Scientist: The target is bacterial S-adenosylmethionine decarboxylase proenzyme: MTDRSHPPRPAGIVTAAHAQTPPPPPSRGSLSLVLGRHLLVDFTGCAPALLDDLEHVRVSLLEAVRRSGATIITHVFHQFSPQGITGVVVIAESHVAIHTWPEHGYAAVDIFTCSPTIRPEPVQECLREAFAAEQSHVALVERGI

The starting design is a 68-residue minibinder: GKEEEFLKYIKRQVRQILYNFSLSFRYRNKEFAKRGDKEMQERLRRHKKKIIEELIESLKEKFEKLKQ

A model of the two together, with the target as the first chain:
């Protein structure tokens, strides 16, 4: 049995943050033109070893991005000393980034897209399982004029 | 042609990534700043710089193969 029987926060609430408590950023109705969207997907209570395994992080994020329907152009991942990984996946009209903090069991994924049709659910589902995350949270920031 | 359009696309993507990393840093760094975690802020800055450098090299290599 692992030593991780009681993570800090039990029973995760994993939904699109749009329905939750902090006021959302200005809706698209308050912008005259939405030029891009920034989806922040945070994972907490992750298994530290999985967040510091470069190949695992790379394969898992690429799979999650493919399942979202995106076309991958290129990707770069780098593992830092003493720990932690950062990666970027360039997709057709956008990109996805990941940063991991194994020492905190925390991973931050940023989805930047011009397409309103990219959804965070495949990324949440795939990575929650891949990182053994207890919880995940999504926030949306729209950018425009 | 296609070569010129691909180069414009890559330049735009690099600019957008740099801008978005700066916004992401500010958004997430507010929580770390409240805790005085200067080491985490510096770590994110170093990670951003390194990844952008490697991405630029990767895209240059991909572009050169398309020219061949």
């Amino acid at each position: 049995m692992t030593d991780r029987s009681h993570p800090p926060r039990p029973a995760g609430i994993v939904t699109a943050a749009h329905a939750q408590t902090p006021p959302p950023p200005p809706s698209r109705g308050s912008l005259s033109l939405v030029l891009g969207r920034h989806l922040l997907v945070d994972f907490t209570g992750c298994a530290p070893a999985l967040l510091d395994d470069l190949e695992h992080v790379r394969v898992s994020l690429l799979e999650a991005v493919r399942r979202s329907g995106a076309t991958i152009i290129t990707h770069v991942f780098h593992q830092f000393s003493p720990q932690g990984i950062t990666g970027v996946v360039v997709i057709a009209e956008s990109h996805v980034a990941i940063h991991t903090w194994p020492e905190h069991g925390y991973a931050a994924v940023d989805i930047f897209t011009c397409s309103p049709t990219i959804r965070p659910e495949p990324v949440q589902e795939c990575l929650r399982e891949a990182f053994a995350a207890e919880q995940s949270h999504v926030a949306l920031v729209e950018r425009g004029i | 042609g296609k070569e010129e359009e691909f180069l414009k696309y890559i330049k735009r993507q690099v600019r957008q990534i740099l801008y978005n990393f700066s916004l992401s840093f500010r958004y997430r760094n507010k929580e770390f700043a409240k805790r005085g975690d200067k080491e985490m802020q510096e770590r994110l800055r170093r990670h951003k710089k390194k990844i952008i450098e490697e991405l630029i090299e990767s895209l240059k290599e991909k572009f050169e193969k398309l020219k061949q």

Where does it sit?

Colleague: Its two helices lie across the target's strands, meeting nonpolar target residues such as Val88 and Trp101 and polar ones such as Asp42 and His95. All structures and outcomes here are computed predictions, untested by experiment. Each mutant is made from the best binder so far, the template.

Scientist: What happens with tyrosine 27 to glutamate and leucine 59 to tyrosine?

Colleague: The mutant ranks far lower. Binder Tyr27 has no steady contact, while Leu59 rests on target Thr74. The mutant cannot be placed reliably, and either the new charge or the added bulk could be responsible.

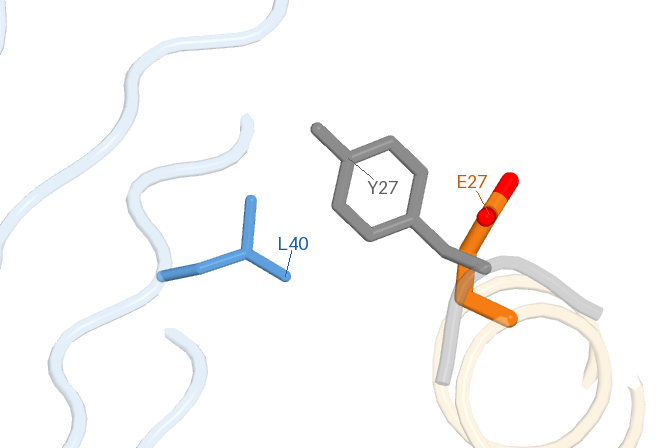
Tyrosine 27 to glutamate near target Leu40, overlaid on the template's pose, with the old side chain gray, the new orange and target residues blue. Each close-up shows one of several predicted models, with close polar atoms joined by dashes; the discussion ignores those that don't recur across predictions.

Scientist: And tyrosine 9 to phenylalanine, glutamine 16 to asparagine and arginine 28 to leucine?

Colleague: Predicted binding is essentially unchanged, so the template stays. Binder Phe9 trades a hydrogen bond for wider nonpolar packing, and Asn16 only grazes target His95. Position 28 loses its salt bridges to target Asp42 and Asp110, but in a shifted pose the leucine meets target Trp101. Gains may offset losses.

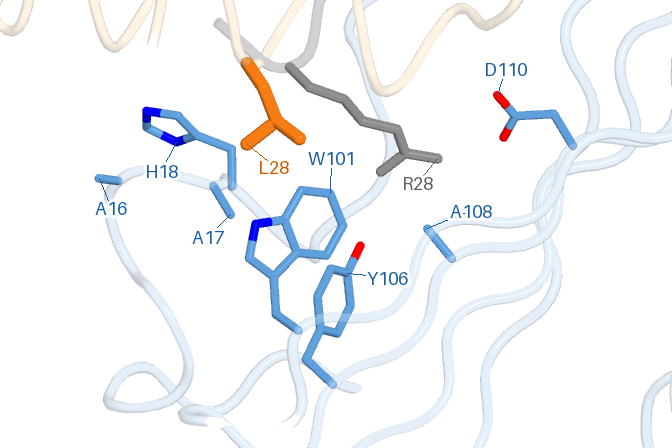
Arginine 28 to leucine, with target Trp101, Tyr106 and Asp110.

Scientist: Arginine 28 to valine, methionine 40 to valine and serine 58 to tyrosine?

Colleague: The calculation strongly disfavors them. The original residues supply those salt bridges, packing against target Trp101 and a hydrogen bond to target Thr74. No dependable pose emerges, perhaps because several anchors change together.

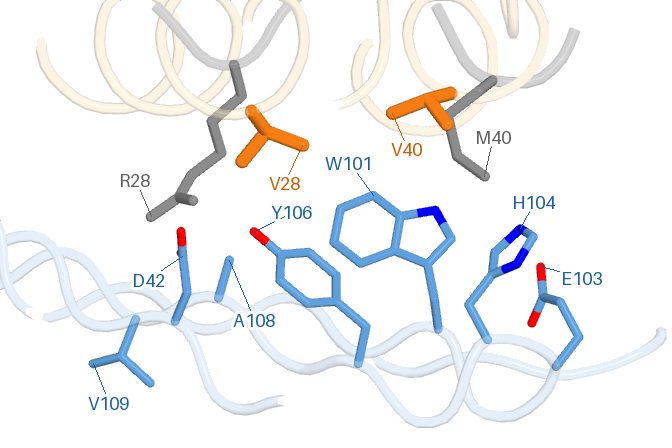
Arginine 28 to valine and methionine 40 to valine, with target Asp42 and Trp101.

Scientist: How about asparagine 20 to alanine, arginine 43 to tryptophan and glutamate 54 to alanine?

Colleague: Predicted binding is greatly reduced. The edits remove side chains that make polar links to target His95, Glu103 and His78, respectively. The mutant's placement is uncertain, and no single loss can be blamed.

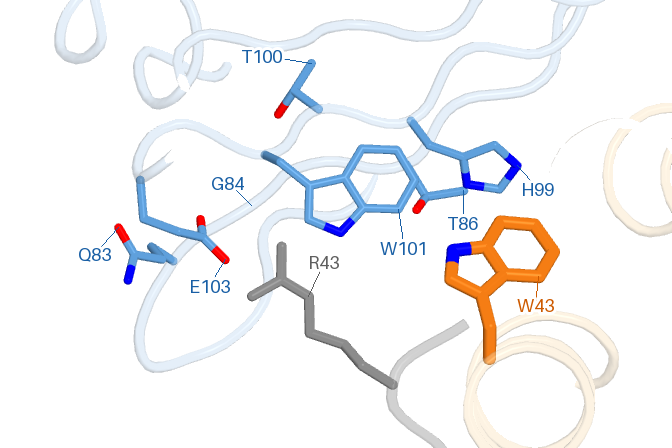
Arginine 43 to tryptophan, overlaid on the template's pose, with target Trp101 and Glu103.

Scientist: Methionine 40 to isoleucine, glutamate 54 to serine and lysine 62 to glutamate?

Colleague: This mutant ranks higher and becomes the template. Binder Ile40 still lies against target Trp101, and Ser54 against target Val76, though the hydrogen bond to target His78 goes. Binder Glu62 loses lysine's bond to the target's Ile73 backbone. Elsewhere, binder Ile17 gains packing on target Val88, but the contacts offer no clear explanation.

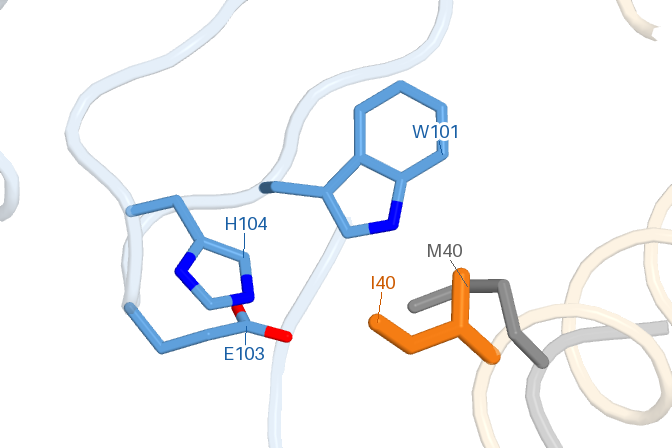
Methionine 40 to isoleucine, with target Trp101, Glu103 and His104.

Scientist: What of leucine 23 to phenylalanine, tyrosine 27 to phenylalanine and asparagine 29 to lysine?

Colleague: Predicted binding is improved, and all three carry forward. Where the old residues only brush the surface, binder Phe23 settles against target His38 and Val141, and Phe27 against target Leu40, Ala139 and Val141. Position 29 still has no steady contact. Fuller coverage of this largely nonpolar patch probably helps.

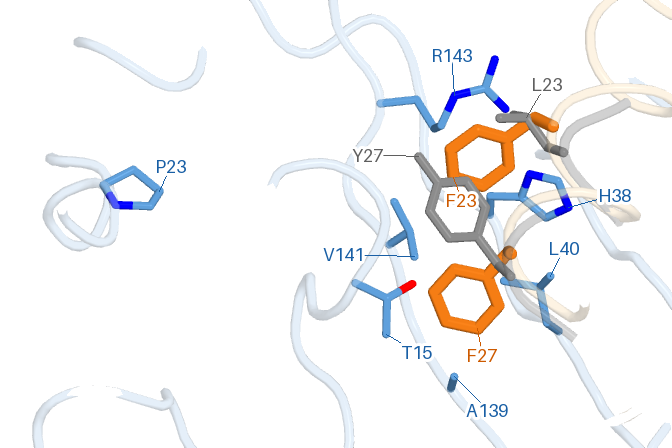
Tyrosine 27 to phenylalanine and leucine 23 to phenylalanine, with target His38, Leu40 and Val141.

Scientist: Phenylalanine 21 to tryptophan?

Colleague: The calculation favors it, making it the new template. The pose shifts, and the ring keeps target His99 while exchanging target Val88 for Thr86. The larger, somewhat more polar indole may suit these neighbors better.

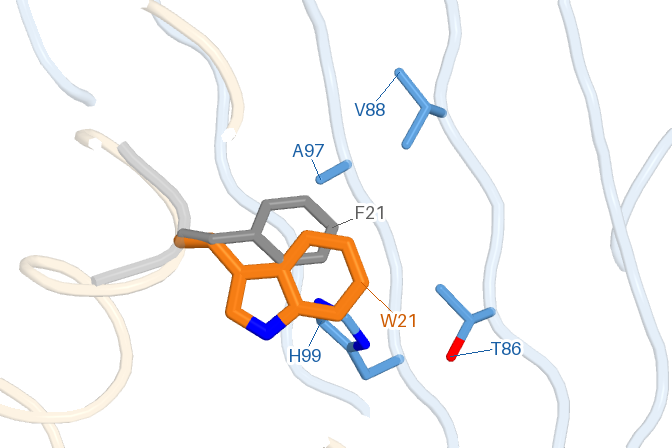
Phenylalanine 21 to tryptophan, with target Thr86, Val88 and His99.

Scientist: And isoleucine 51 to threonine?

Colleague: That ranks lower. Isoleucine touches target Phe80 and Thr86, whereas threonine, in a shifted pose, touches target Thr86 and Val88. A smaller, polar side chain probably fills this mostly nonpolar space less well.

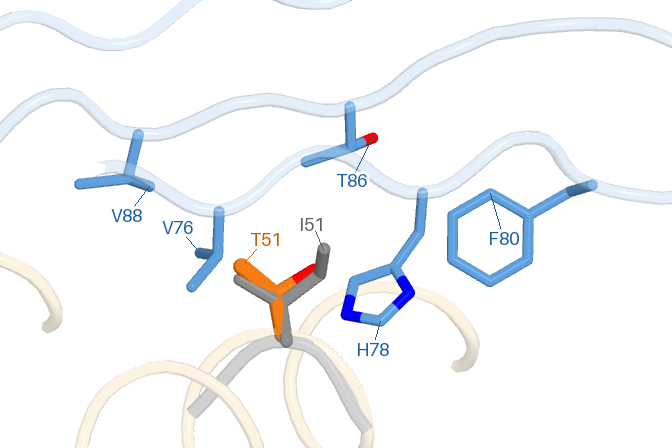
Isoleucine 51 to threonine, with target Phe80, Thr86 and Val88.

Scientist: Phenylalanine 32 to leucine, isoleucine 40 to glutamate and leucine 59 to asparagine?

Colleague: Predicted binding is sharply reduced. In the template, Phe32 and Ile40 both lean on target Trp101, and Leu59 on target Thr74. The mutant finds no reliable pose, plausibly because smaller or polar replacements undermine that packing.

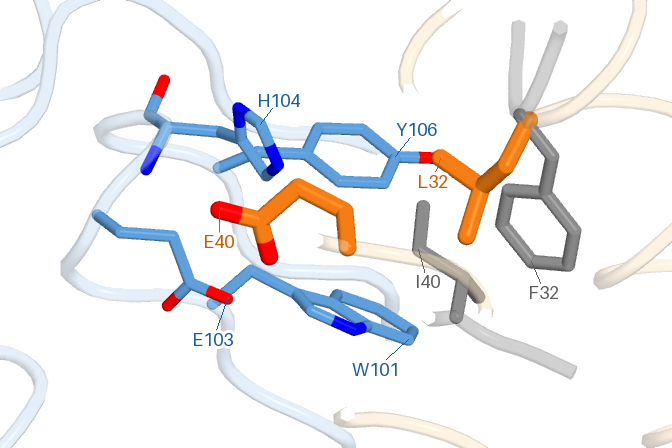
Isoleucine 40 to glutamate and phenylalanine 32 to leucine, overlaid on the template's pose, with target Trp101 and Tyr106.

Scientist: What about tryptophan 21 to tyrosine with phenylalanine 27 to isoleucine?

Colleague: The pair is disfavored by the calculation. As the binder moves, its Tyr21 keeps target His99 but swaps Thr86 for Val88, and its Ile27 keeps target Leu40 but loses Ala139. Both side chains shrink, so either may cover too little surface.

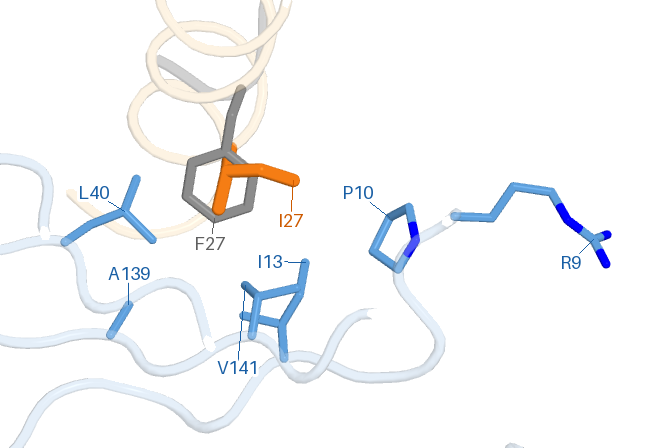
Phenylalanine 27 to isoleucine, with target Leu40, Ala139 and Val141.

Scientist: Isoleucine 17 to threonine with phenylalanine 27 to tyrosine?

Colleague: This ranks higher and takes over as the template. The pose adjusts, and binder position 17 moves from target His95 to Val88, while binder Gln13 gains a hydrogen bond to that histidine. The restored Tyr27 reaches target Val141 as well as Leu40 and Ala139. Either edit could underlie the gain.

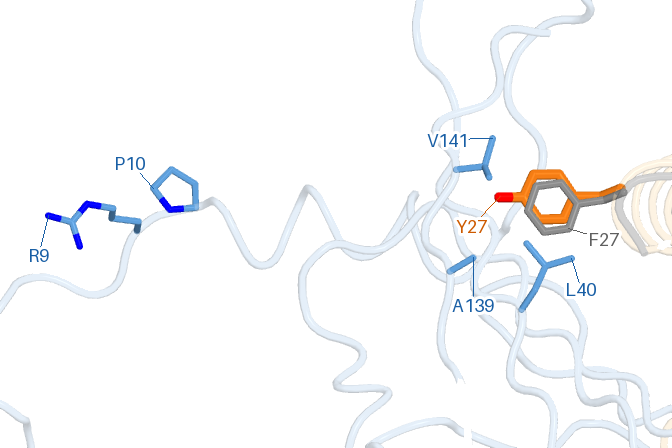
Phenylalanine 27 to tyrosine, with target Leu40, Ala139 and Val141.

Scientist: How do glutamine 13 to valine and leucine 44 to histidine fare?

Colleague: Predicted binding is reduced. Binder Val13 touches target Val90 but gives up the hydrogen bond to target His95. Binder His44 keeps leucine's partners, target His99 and Trp101. The cost may come from the lost bond or from added polarity against those rings.

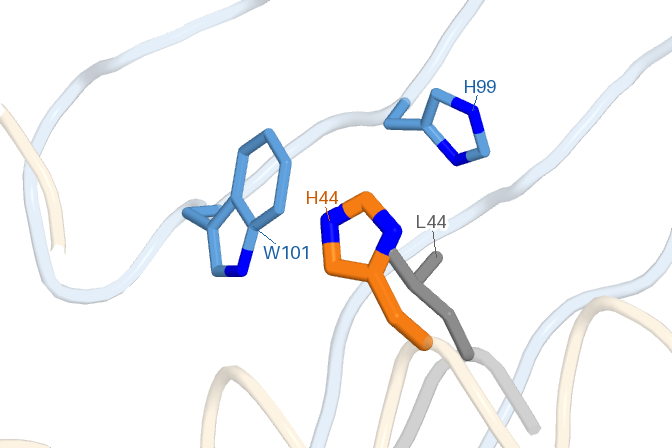
Leucine 44 to histidine, with target His99 and Trp101.

Scientist: Arginine 28 to asparagine, alone?

Colleague: It ranks far lower. The template's arginine forms salt bridges with target Asp42 and Asp110, bonds to the target's Val109 backbone and lies along target Leu40 and Ala108. With asparagine, no trustworthy pose remains. It probably lacks both arginine's charged reach and the nonpolar packing that may have let leucine pass in an earlier combination.

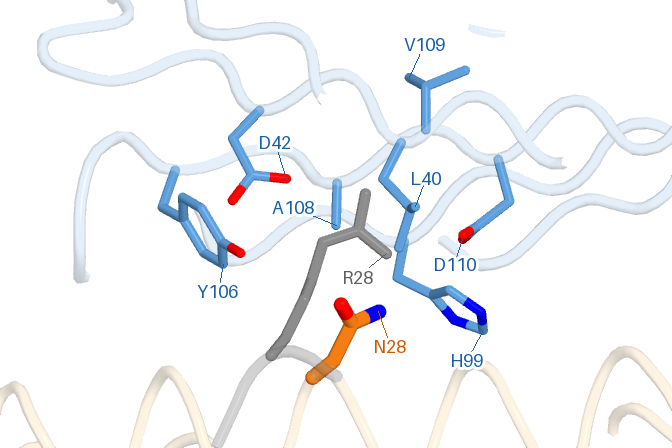
Arginine 28 to asparagine, overlaid on the template's pose, with target Asp42 and Asp110.

Scientist: And tryptophan 21 to tyrosine, phenylalanine 23 to glutamate and arginine 28 to asparagine together?

Colleague: They are heavily disfavored by the calculation. The binder rings that meet target His99 and His38 are replaced, and the mutant cannot be positioned with confidence. Asparagine alone does similar damage, so this says little about the other edits.

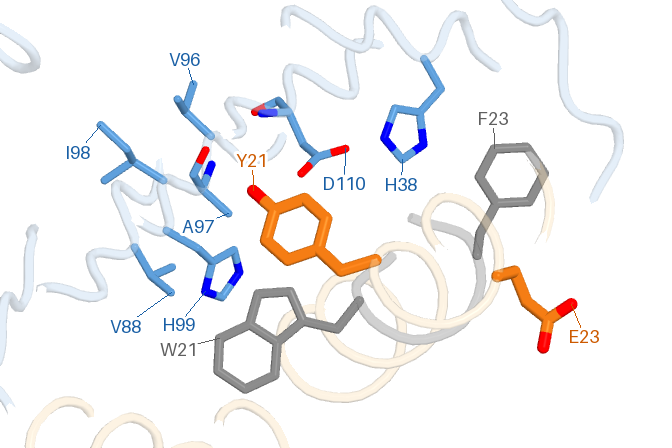
Tryptophan 21 to tyrosine and phenylalanine 23 to glutamate, overlaid on the template's pose, with target His38 and His99.

Scientist: Phenylalanine 23 to glutamate, glutamate 31 to methionine and histidine 47 to asparagine?

Colleague: The mutant ranks lower. Binder Phe23 fits against target His38, Val141 and Arg143, while glutamate, in a shifted pose, only skims the histidine and arginine. Binder Met31 removes a negative charge near target Asp42, and Asn47 still touches target Phe80. Lost ring packing may outweigh any relief from repulsion.

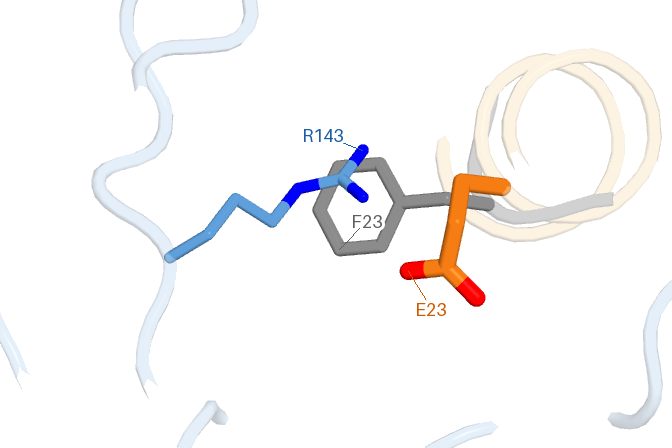
Phenylalanine 23 to glutamate near target Arg143, with the template overlaid on the mutant's pose.

Scientist: Glutamate 62 to glutamine?

Colleague: Predicted binding is about the same, and the template stays. Both side chains only graze target Ile73 and Thr74, so the charge seems to matter little.

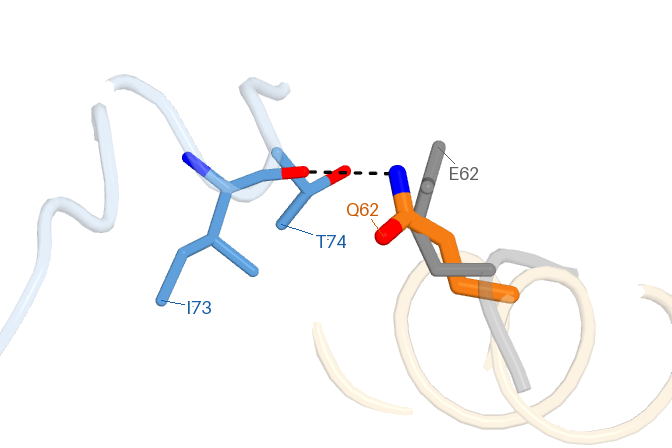
Glutamate 62 to glutamine, with target Ile73 and Thr74.

Scientist: Which design is best overall?

Colleague: The current template, which ranks far higher than the start and has a confidently predicted interface. It carries Thr17, Trp21, Phe23, Lys29, Ile40, Ser54 and Glu62, with Tyr27 restored: GKEEEFLKYIKRQVRQTLYNWSFSFRYRKKEFAKRGDKEIQERLRRHKKKIIESLIESLKEEFEKLKQ

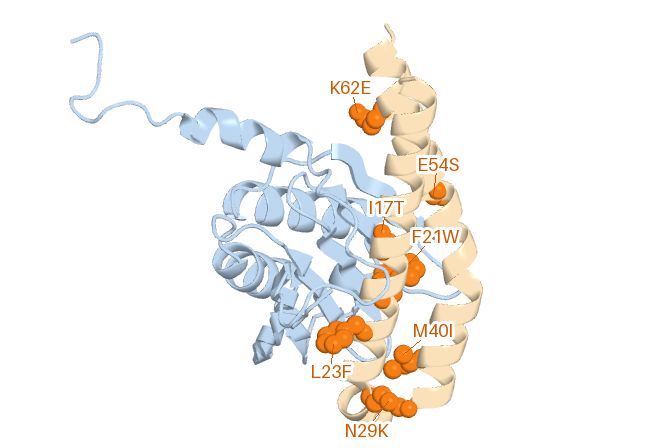
The final complex, with the target pale blue, the binder pale orange and side chains that differ from the start as orange spheres.

Scientist: So what does this target want from a binder?

Colleague: The predictions favor arginine at binder position 28, reaching target Asp42 and Asp110, tryptophan at 21 against target Thr86 and His99, and nonpolar isoleucine at 51. Single edits support each. Combined edits suggest aromatic rings at 23 and 27 over target His38, Leu40 and Val141, nonpolar residues at 32, 40 and 44 around target Trp101, and a hydrogen-bonding side chain at 13 for target His95. The predictions argue against short polar residues at 28 or 51 and, less certainly, against glutamate at 23, 27 or 40.